Binder design review: a DUF3806 domain-containing protein

The target is a DUF3806 domain-containing protein from Thermoactinomycetaceae.

Target sequence: MTREKFFSSEDEFQKWLFFQSDVLESFIKEFDNLDLDYSPESLIQLEQWILERHYSPKSFIKDEKAEIIDAMIRYVGQIYVKHLKWIWDIELKDQKYAFYSMPLVKPKDDKDNIYAESPFSLLVACTDRRVGDYIYRMFMNMKQEMKKRG

Starting minibinder: MTYLEFLEFIFDNLEDEDDEDDISFFIDLLQSKDSEAWEELKTEFQKTNSIEEVKKALKKIKER

Modelled complex:
């Protein structure tokens, strides 16, 4: 990825969200061999595609097309939204926050971003861990954590 | 400086074969959501413009 920042304003983030359905429909069609059906299990197929092509976080960030990374971010986050009833959000005020200016998914009531997840960070981490089901495990762990809370 | 700009700098200056442990620690800091640790590394880079000084700061964070 060659992007120097995700978003500098709430308006930019809302425009990004406005195109969600269009971007995801195109992505799923392009990657129809992966059977991307928004199931948590499909995260395993997505991760395996990434690991076959990228041997490291550096390869993924620098060599993958920005539009593909963008679509993967949306896809991963939408699984959290669909299955946990989470929302998209962004932190644009606290520059000390690790995921400052990046798309986040989180519970509606998570005002302090205690549970917020960055789909980009999950994608990067899977290329380092290289276990093949890292993103799936992180999702299932959060699903279990939400059950304890609730 | 944004998080993505700093991340690209670290990956441009670290090598997969030589710096695997340091790269994994950067990823761990990202996953831990430890914003103070991450900001500490950004500040060290801004102050020194030196990957070697950032690596030293990382080792200090690891030892906590």
């Amino acid at each position: 990825m060659t992007r120097e920042k995700f978003f500098s304003s709430e308006d930019e983030f809302q425009k990004w969200l406005f195109f969600q359905s269009d971007v995801l429909e195109s992505f799923i069609k392009e990657f129809d061999n992966l059977d991307l059906d928004y199931s948590p299990e499909s995260l395993i197929q997505l991760e395996q595609w990434i690991l076959e092509r990228h041997y490291s976080p550096k390869s993924f960030i620098k060599d993958e097309k920005a539009e593909i990374i963008d679509a993967m971010i949306r896809y991963v986050g939408q699984i959290y939204v669909k299955h946990l009833k989470w929302i998209w959000d962004i932190e644009l005020k606290d520059q000390k926050y690790a995921f400052y200016s990046m798309p986040l998914v989180k519970p509606k009531d998570d005002k302090d971003n205690i549970y917020a997840e960055s789909p980009f960070s999950l994608l990067v981490a899977c290329t380092d861990r290289r276990v093949g089901d890292y993103i799936y495990r992180m999702f299932m762990n959060m699903k279990q954590e939400m059950k304890k809370r609730g | 400086m944004t998080y993505l700009e700093f991340l690209e700098f670290i990956f441009d200056n670290l090598e997969d074969e030589d710096d695997e442990d340091d790269i994994s620690f950067f990823i761990d800091l990202l996953q831990s959501k430890d914003s103070e640790a991450w900001e500490e590394l950004k500040t060290e880079f801004q102050k020194t413009n030196s990957i070697e000084e950032v690596k030293k700061a990382l080792k200090k964070i690891k030892e906590r």

All structures and binding effects described here are computed, and none is measured.

Following L7K+Q31E, predicted binding is reduced, so the starting design remains the incumbent. The binder's L7, in helix 1, packs against target I61, while Q31, in helix 2, hydrogen bonds to target S121 and Y134. The variant has no reliable modelled pose. Charging either position could be costly, but the swaps cannot be separated.

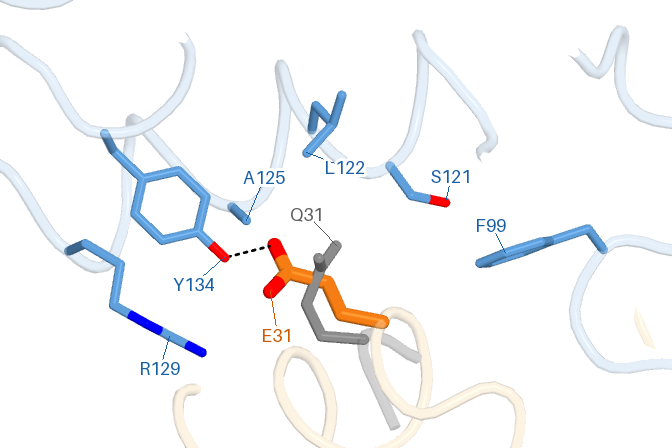
Q31E near target S121, A125 and Y134, with the old side chain gray, the new one orange and target residues blue. Only one of the repeated predictions is pictured each time, with dashes for its possible hydrogen bonds; the text follows the consensus of the predictions, so the two can differ.

Binding is evaluated for Y3F+K33G, which is predicted to help and becomes the incumbent. In helix 1, Y3 only grazes target A98, whereas F3 packs against target M102, a plausible match for a ring without a hydroxyl. In the loop after helix 2, glycine gives up K33's packing on target F99, hydrogen bond to the A116 backbone and salt bridge to E117. Those contacts appear dispensable, though neither swap can take sole credit.

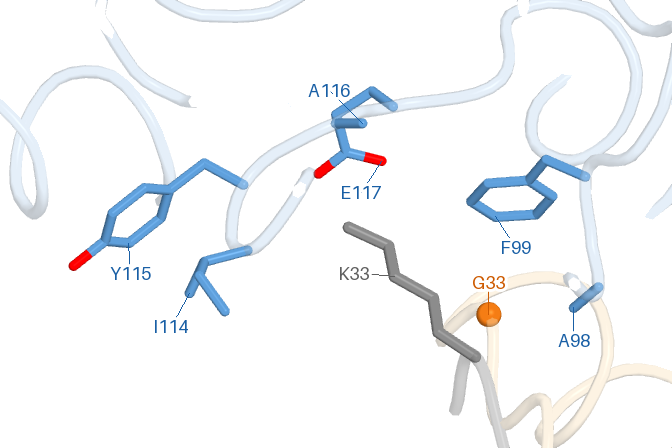
K33G beside target F99, A116 and E117.

In the D21E variant, the modelled interaction is strengthened, and the swap is kept. Neither side chain at this helix 2 position holds a lasting contact with the target. Glutamate generally suits a helix better than aspartate, but the contacts do not explain the gain.

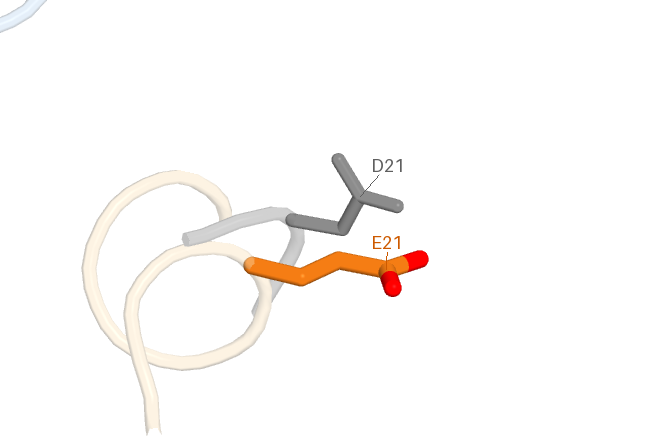
D21E, with no target residue close enough to draw.

With L30F+Q31R, predicted binding improves, and both helix 2 swaps carry forward. L30 touches target S121 and V124, and the larger phenylalanine also reaches F99, M102 and F120. The binder's R31 retains the hydrogen bond to target Y134 and adds a salt bridge to E117. Fuller hydrophobic packing and charge pairing could both contribute.

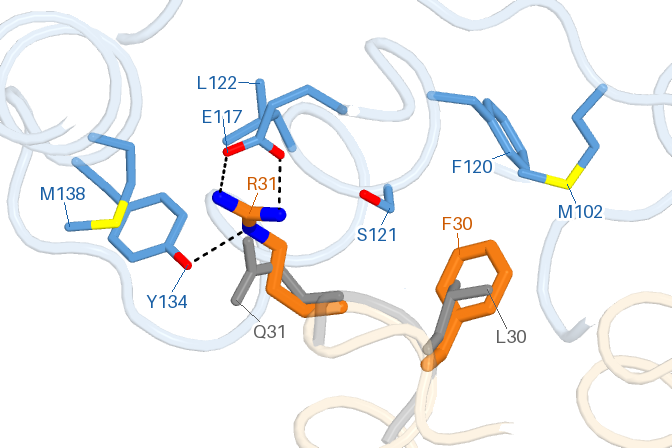
L30F+Q31R among target M102, E117, F120 and Y134.

Following R31H+E39K, predicted binding is sharply reduced, and the incumbent stays. The binder's H31 still hydrogen bonds to target Y134 but loses the salt bridge to E117. In helix 3, E39 lies against target K96, so lysine brings like charges together. Either electrostatic change could account for the drop.

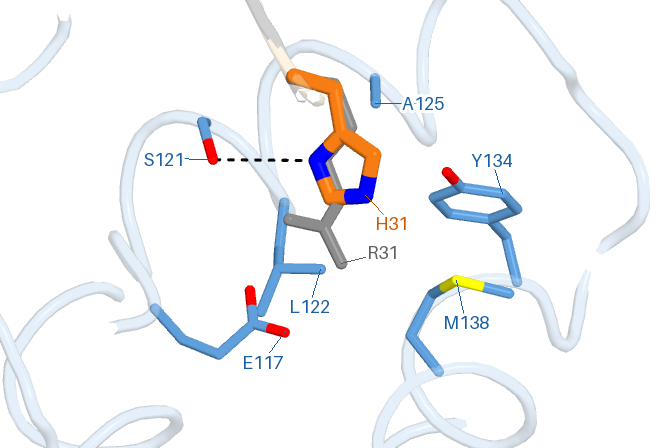
R31H near target E117, S121 and Y134.

Binding is evaluated for E17I+S35K, which is predicted to hurt badly and is discarded. Position 17, in helix 2, makes no persistent target contact either way. In helix 3, K35 still packs against target Y97 and gains a salt bridge to D94, but loses serine's hydrogen bond to the A98 backbone. That may be a poor trade, although isoleucine's part is unknown.

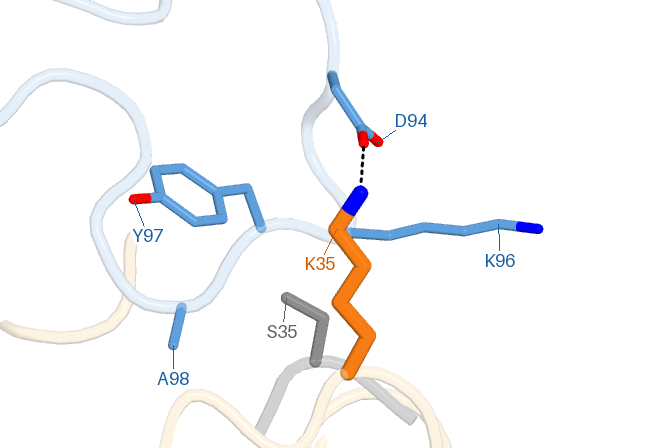
S35K beside target D94, Y97 and A98.

In the E5M+E39Q variant, the modelled interaction is weakened, and neither swap is kept. In helix 1, M5 merely brushes target R3 and E4, where E5 had no stable contact. The binder's Q39 still rests on target K96 but lacks a complementary charge. That may matter, as may the accompanying loss of the bond between binder S35 and the target A98 backbone.

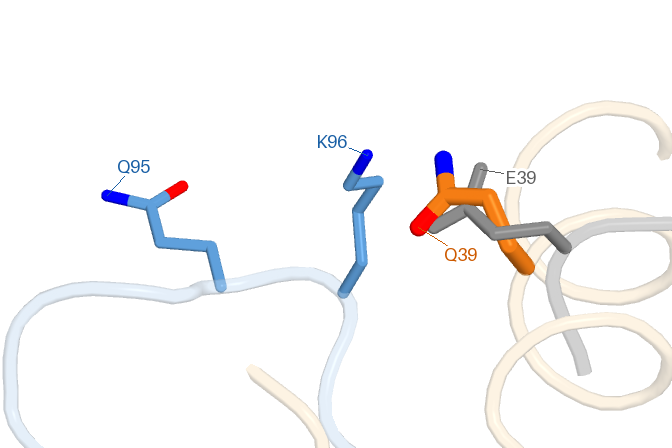
E39Q next to target Q95 and K96.

With L4T+E39D, predicted binding weakens, leaving the incumbent in place. In helix 1, L4 packs against target F120, while the smaller, polar threonine touches R3 instead. The binder's D39 keeps both the negative charge and the contact with target K96. Lost hydrophobic packing is a plausible cause, but the shorter acid may also count.

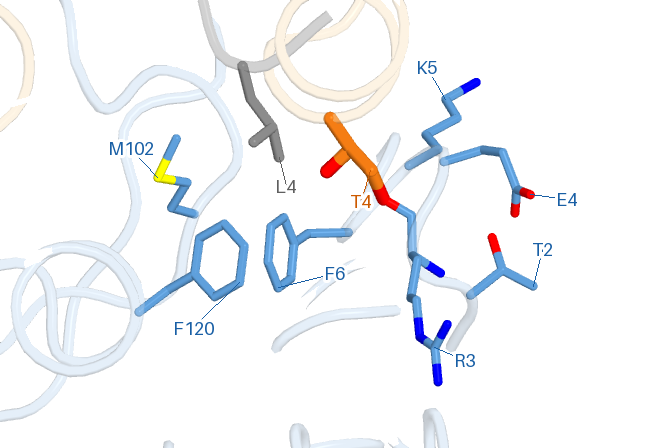
L4T near target R3, F6 and F120.

Following D12E+E39D, predicted binding is reduced, and the pair is dropped. Either acid at position 12, in helix 1, forms a salt bridge with target K62, and either acid at 39 lies against target K96. These conserved contacts leave the loss unexplained.

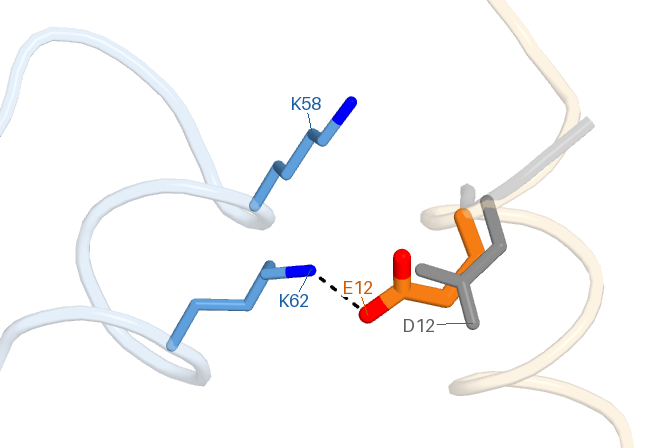
D12E beside target K58 and K62.

Binding is evaluated for I27V, which is predicted neither to help nor to hurt appreciably, so the incumbent keeps isoleucine. Both helix 2 side chains pack against target P57, A125 and D128, and valine also touches V124. The site seems to accept either branched hydrophobic residue.

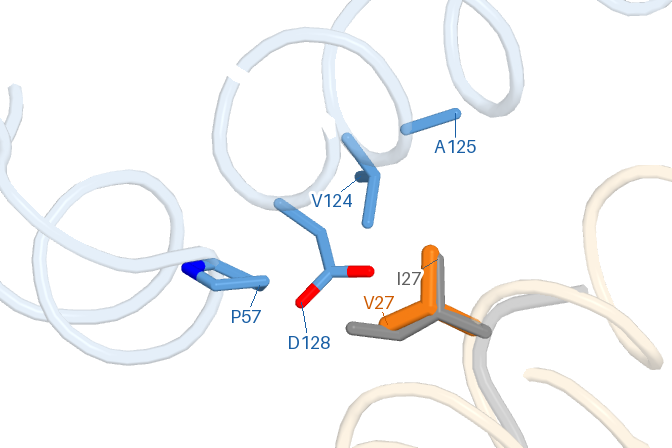
I27V among target P57, V124, A125 and D128.

In the F11I+I23L variant, the modelled interaction is strengthened, making it the incumbent. In helix 1, I11 retains phenylalanine's packing on target K58 and I61 but not on P57, and neighbouring binder D12 gains a salt bridge to K58. Position 23, in helix 2, stays without a regular target contact. A smaller residue at 11 may let the helix settle closer, or leucine may suit the binder's own fold.

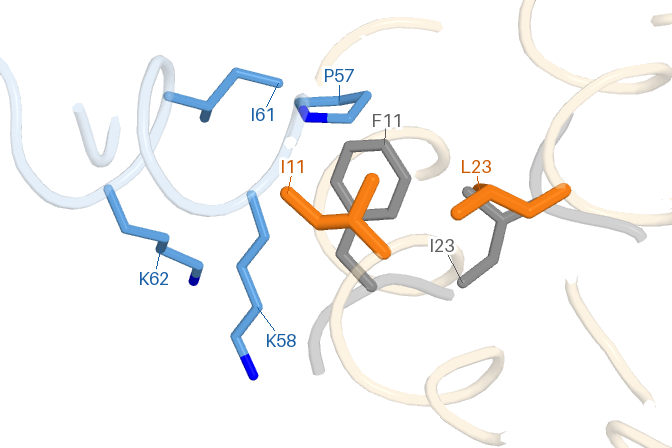
F11I+I23L with target P57, K58, I61 and K62.

With W38D, predicted binding weakens greatly, and tryptophan stays. W38, in helix 3, only skims target Q95, K96 and A98, and aspartate skims just A98. However, binder F3 loses its packing on target A98, and binder F30 its packing on F120. The tryptophan probably supports the binder's fold and positions these rings.

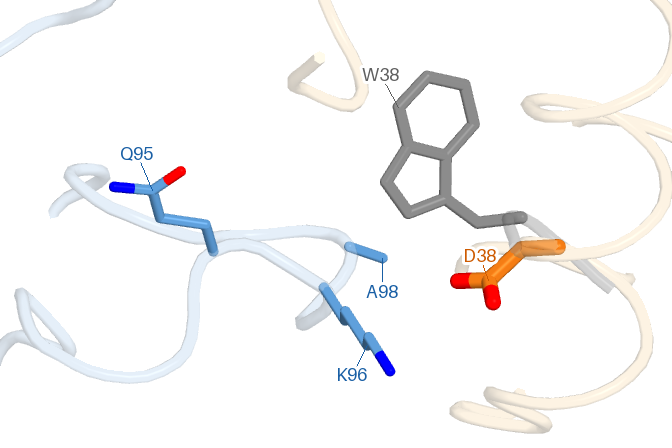
W38D near target Q95, K96 and A98.

Following L7R, predicted binding is greatly reduced, and the swap is rejected. The leucine's packing against target I61 gives way to a complex with no dependable pose. Together with the earlier variant containing L7K, this suggests that a positive charge is poorly tolerated in these hydrophobic surroundings.

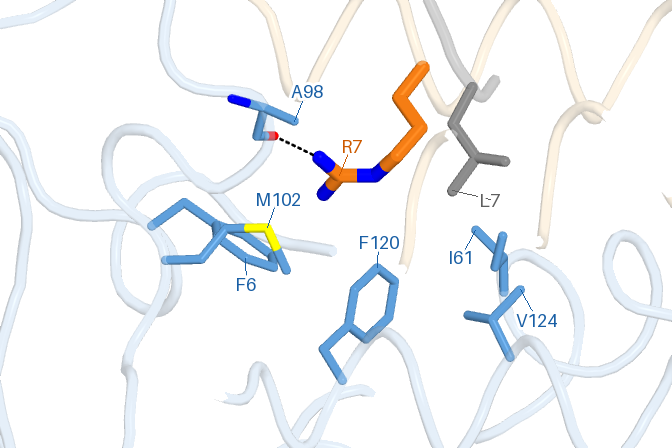
L7R among target F6, I61, M102 and F120.

Binding is evaluated for F30L, which is predicted to hurt severely and is set aside. Leucine touches target F99 and S121 but loses the ring's contacts with M102, F120 and V124. Binder D12 and E15 also lose their salt bridges to target K58. This reversal isolates position 30 and supports the inference that the patch needs phenylalanine's bulk.

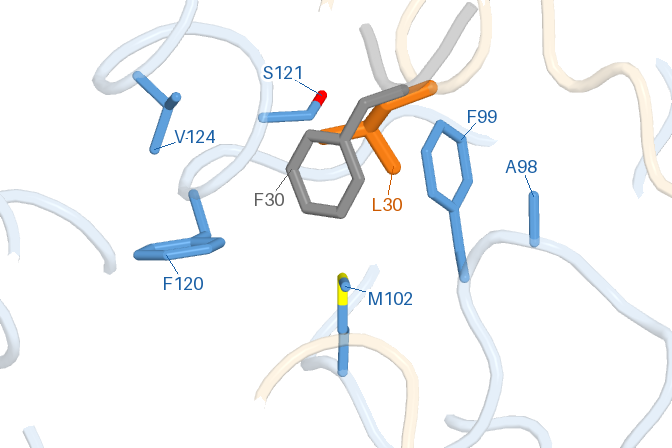
F30L against target F99, M102, F120 and V124.

In the F3W variant, the modelled interaction is much weakened, so F3 is retained. Tryptophan keeps the packing on target A98, adds K96 and hydrogen bonds to the backbone of Q95 and Y97, while binder D12 loses its salt bridge to target K58. The larger ring may displace helix 1, but the local contacts alone would not suggest such a loss.

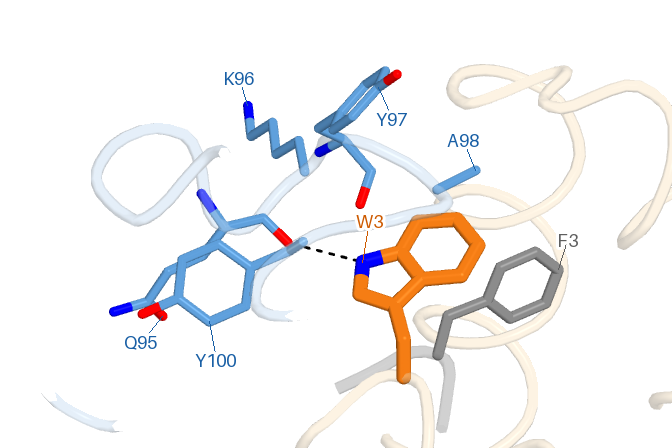
F3W beside target Q95, K96, Y97 and A98.

With S35Q, predicted binding weakens, and the incumbent stands. Serine packs on target Y97 and hydrogen bonds to the A98 backbone, whereas glutamine moves both its packing and its backbone bond to K96. Like lysine before it, the longer side chain misses A98, suggesting that a short polar residue fits this loop best.

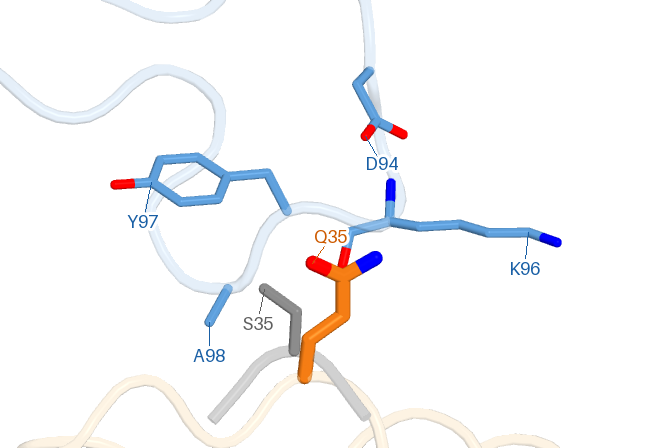
S35Q near target K96, Y97 and A98.

Following E8H, predicted binding is enhanced, and this design becomes the incumbent. In helix 1, E8 lies against target T2 and I61. Histidine instead packs on target R3 and E4 and hydrogen bonds to the R3 backbone, while binder E5 no longer sits close to the like-charged target E4. A polar ring may suit the target's N-terminal segment better than another acid.

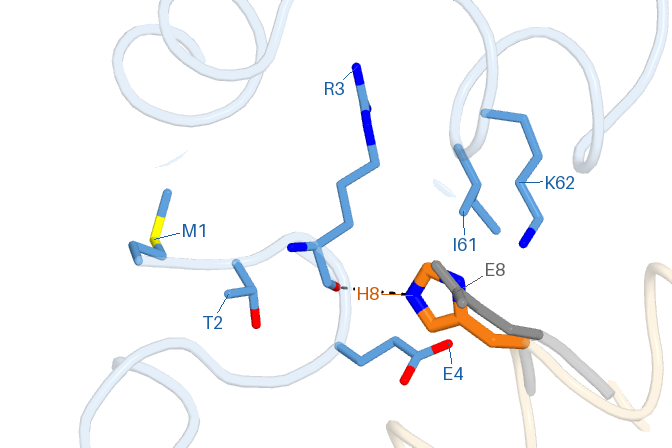
E8H beside target T2, R3, E4 and I61.

Binding is evaluated for H8E+R31D, which is predicted to hurt and is not adopted. The binder's E8 touches target T2 and forfeits histidine's contacts with R3 and E4, undoing the previous gain. D31 keeps the hydrogen bond to target Y134 but loses the salt bridge to E117 and the packing on L122. Aspartate's own share of the loss is uncertain.

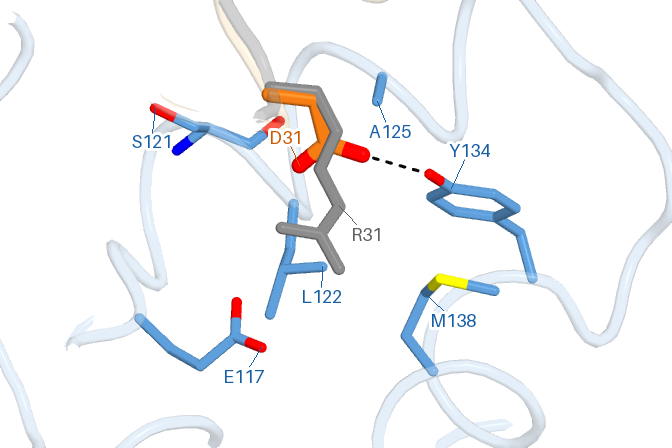
R31D near target E117, L122 and Y134.

The best design overall carries Y3F+E8H+F11I+D21E+I23L+L30F+Q31R+K33G. It is predicted to bind far better than the start, with a confidently modelled interface.

Final sequence: MTFLEFLHFIIDNLEDEDDEEDLSFFIDLFRSGDSEAWEELKTEFQKTNSIEEVKKALKKIKER

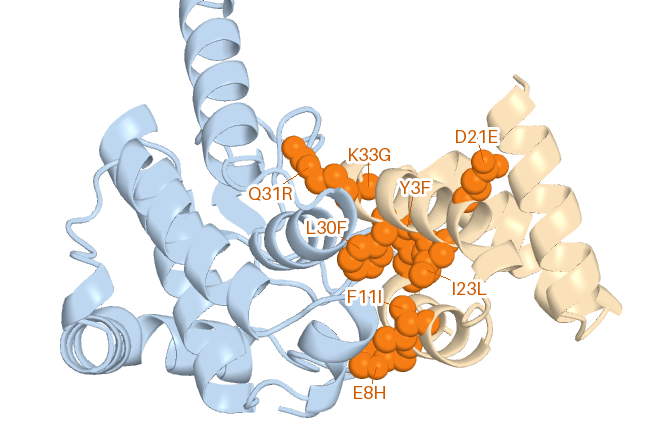
The final complex, with the target pale blue, the binder pale orange and side chains that differ from the start as orange spheres.

The predictions favor a hydrophobic centre for this target. Binder F30 covers target M102 and F120, and L4 and L7 pack against the same patch, with L7 also reaching I61. Isoleucine at 11 sits against target K58 and I61, and either isoleucine or valine serves at 27, against P57 and A125. Phenylalanine is favored at 3, and W38 is worth keeping despite its slight direct contact.

Around that centre, the predictions favor histidine at 8 for target R3 and E4, serine at 35 for the A98 backbone, and glutamate at 21 for reasons the interface does not reveal. Arginine at 31, pairing with target E117 and bonding to Y134, and glutamate at 39 also look preferable, though both were changed only alongside other swaps. The best model further pairs binder D12 and E15 with target K58, D12 with K62, and D28 with R129. The changes to avoid are a positive charge at 7, leucine at 30, tryptophan at 3, long side chains at 35 and an acid in place of W38.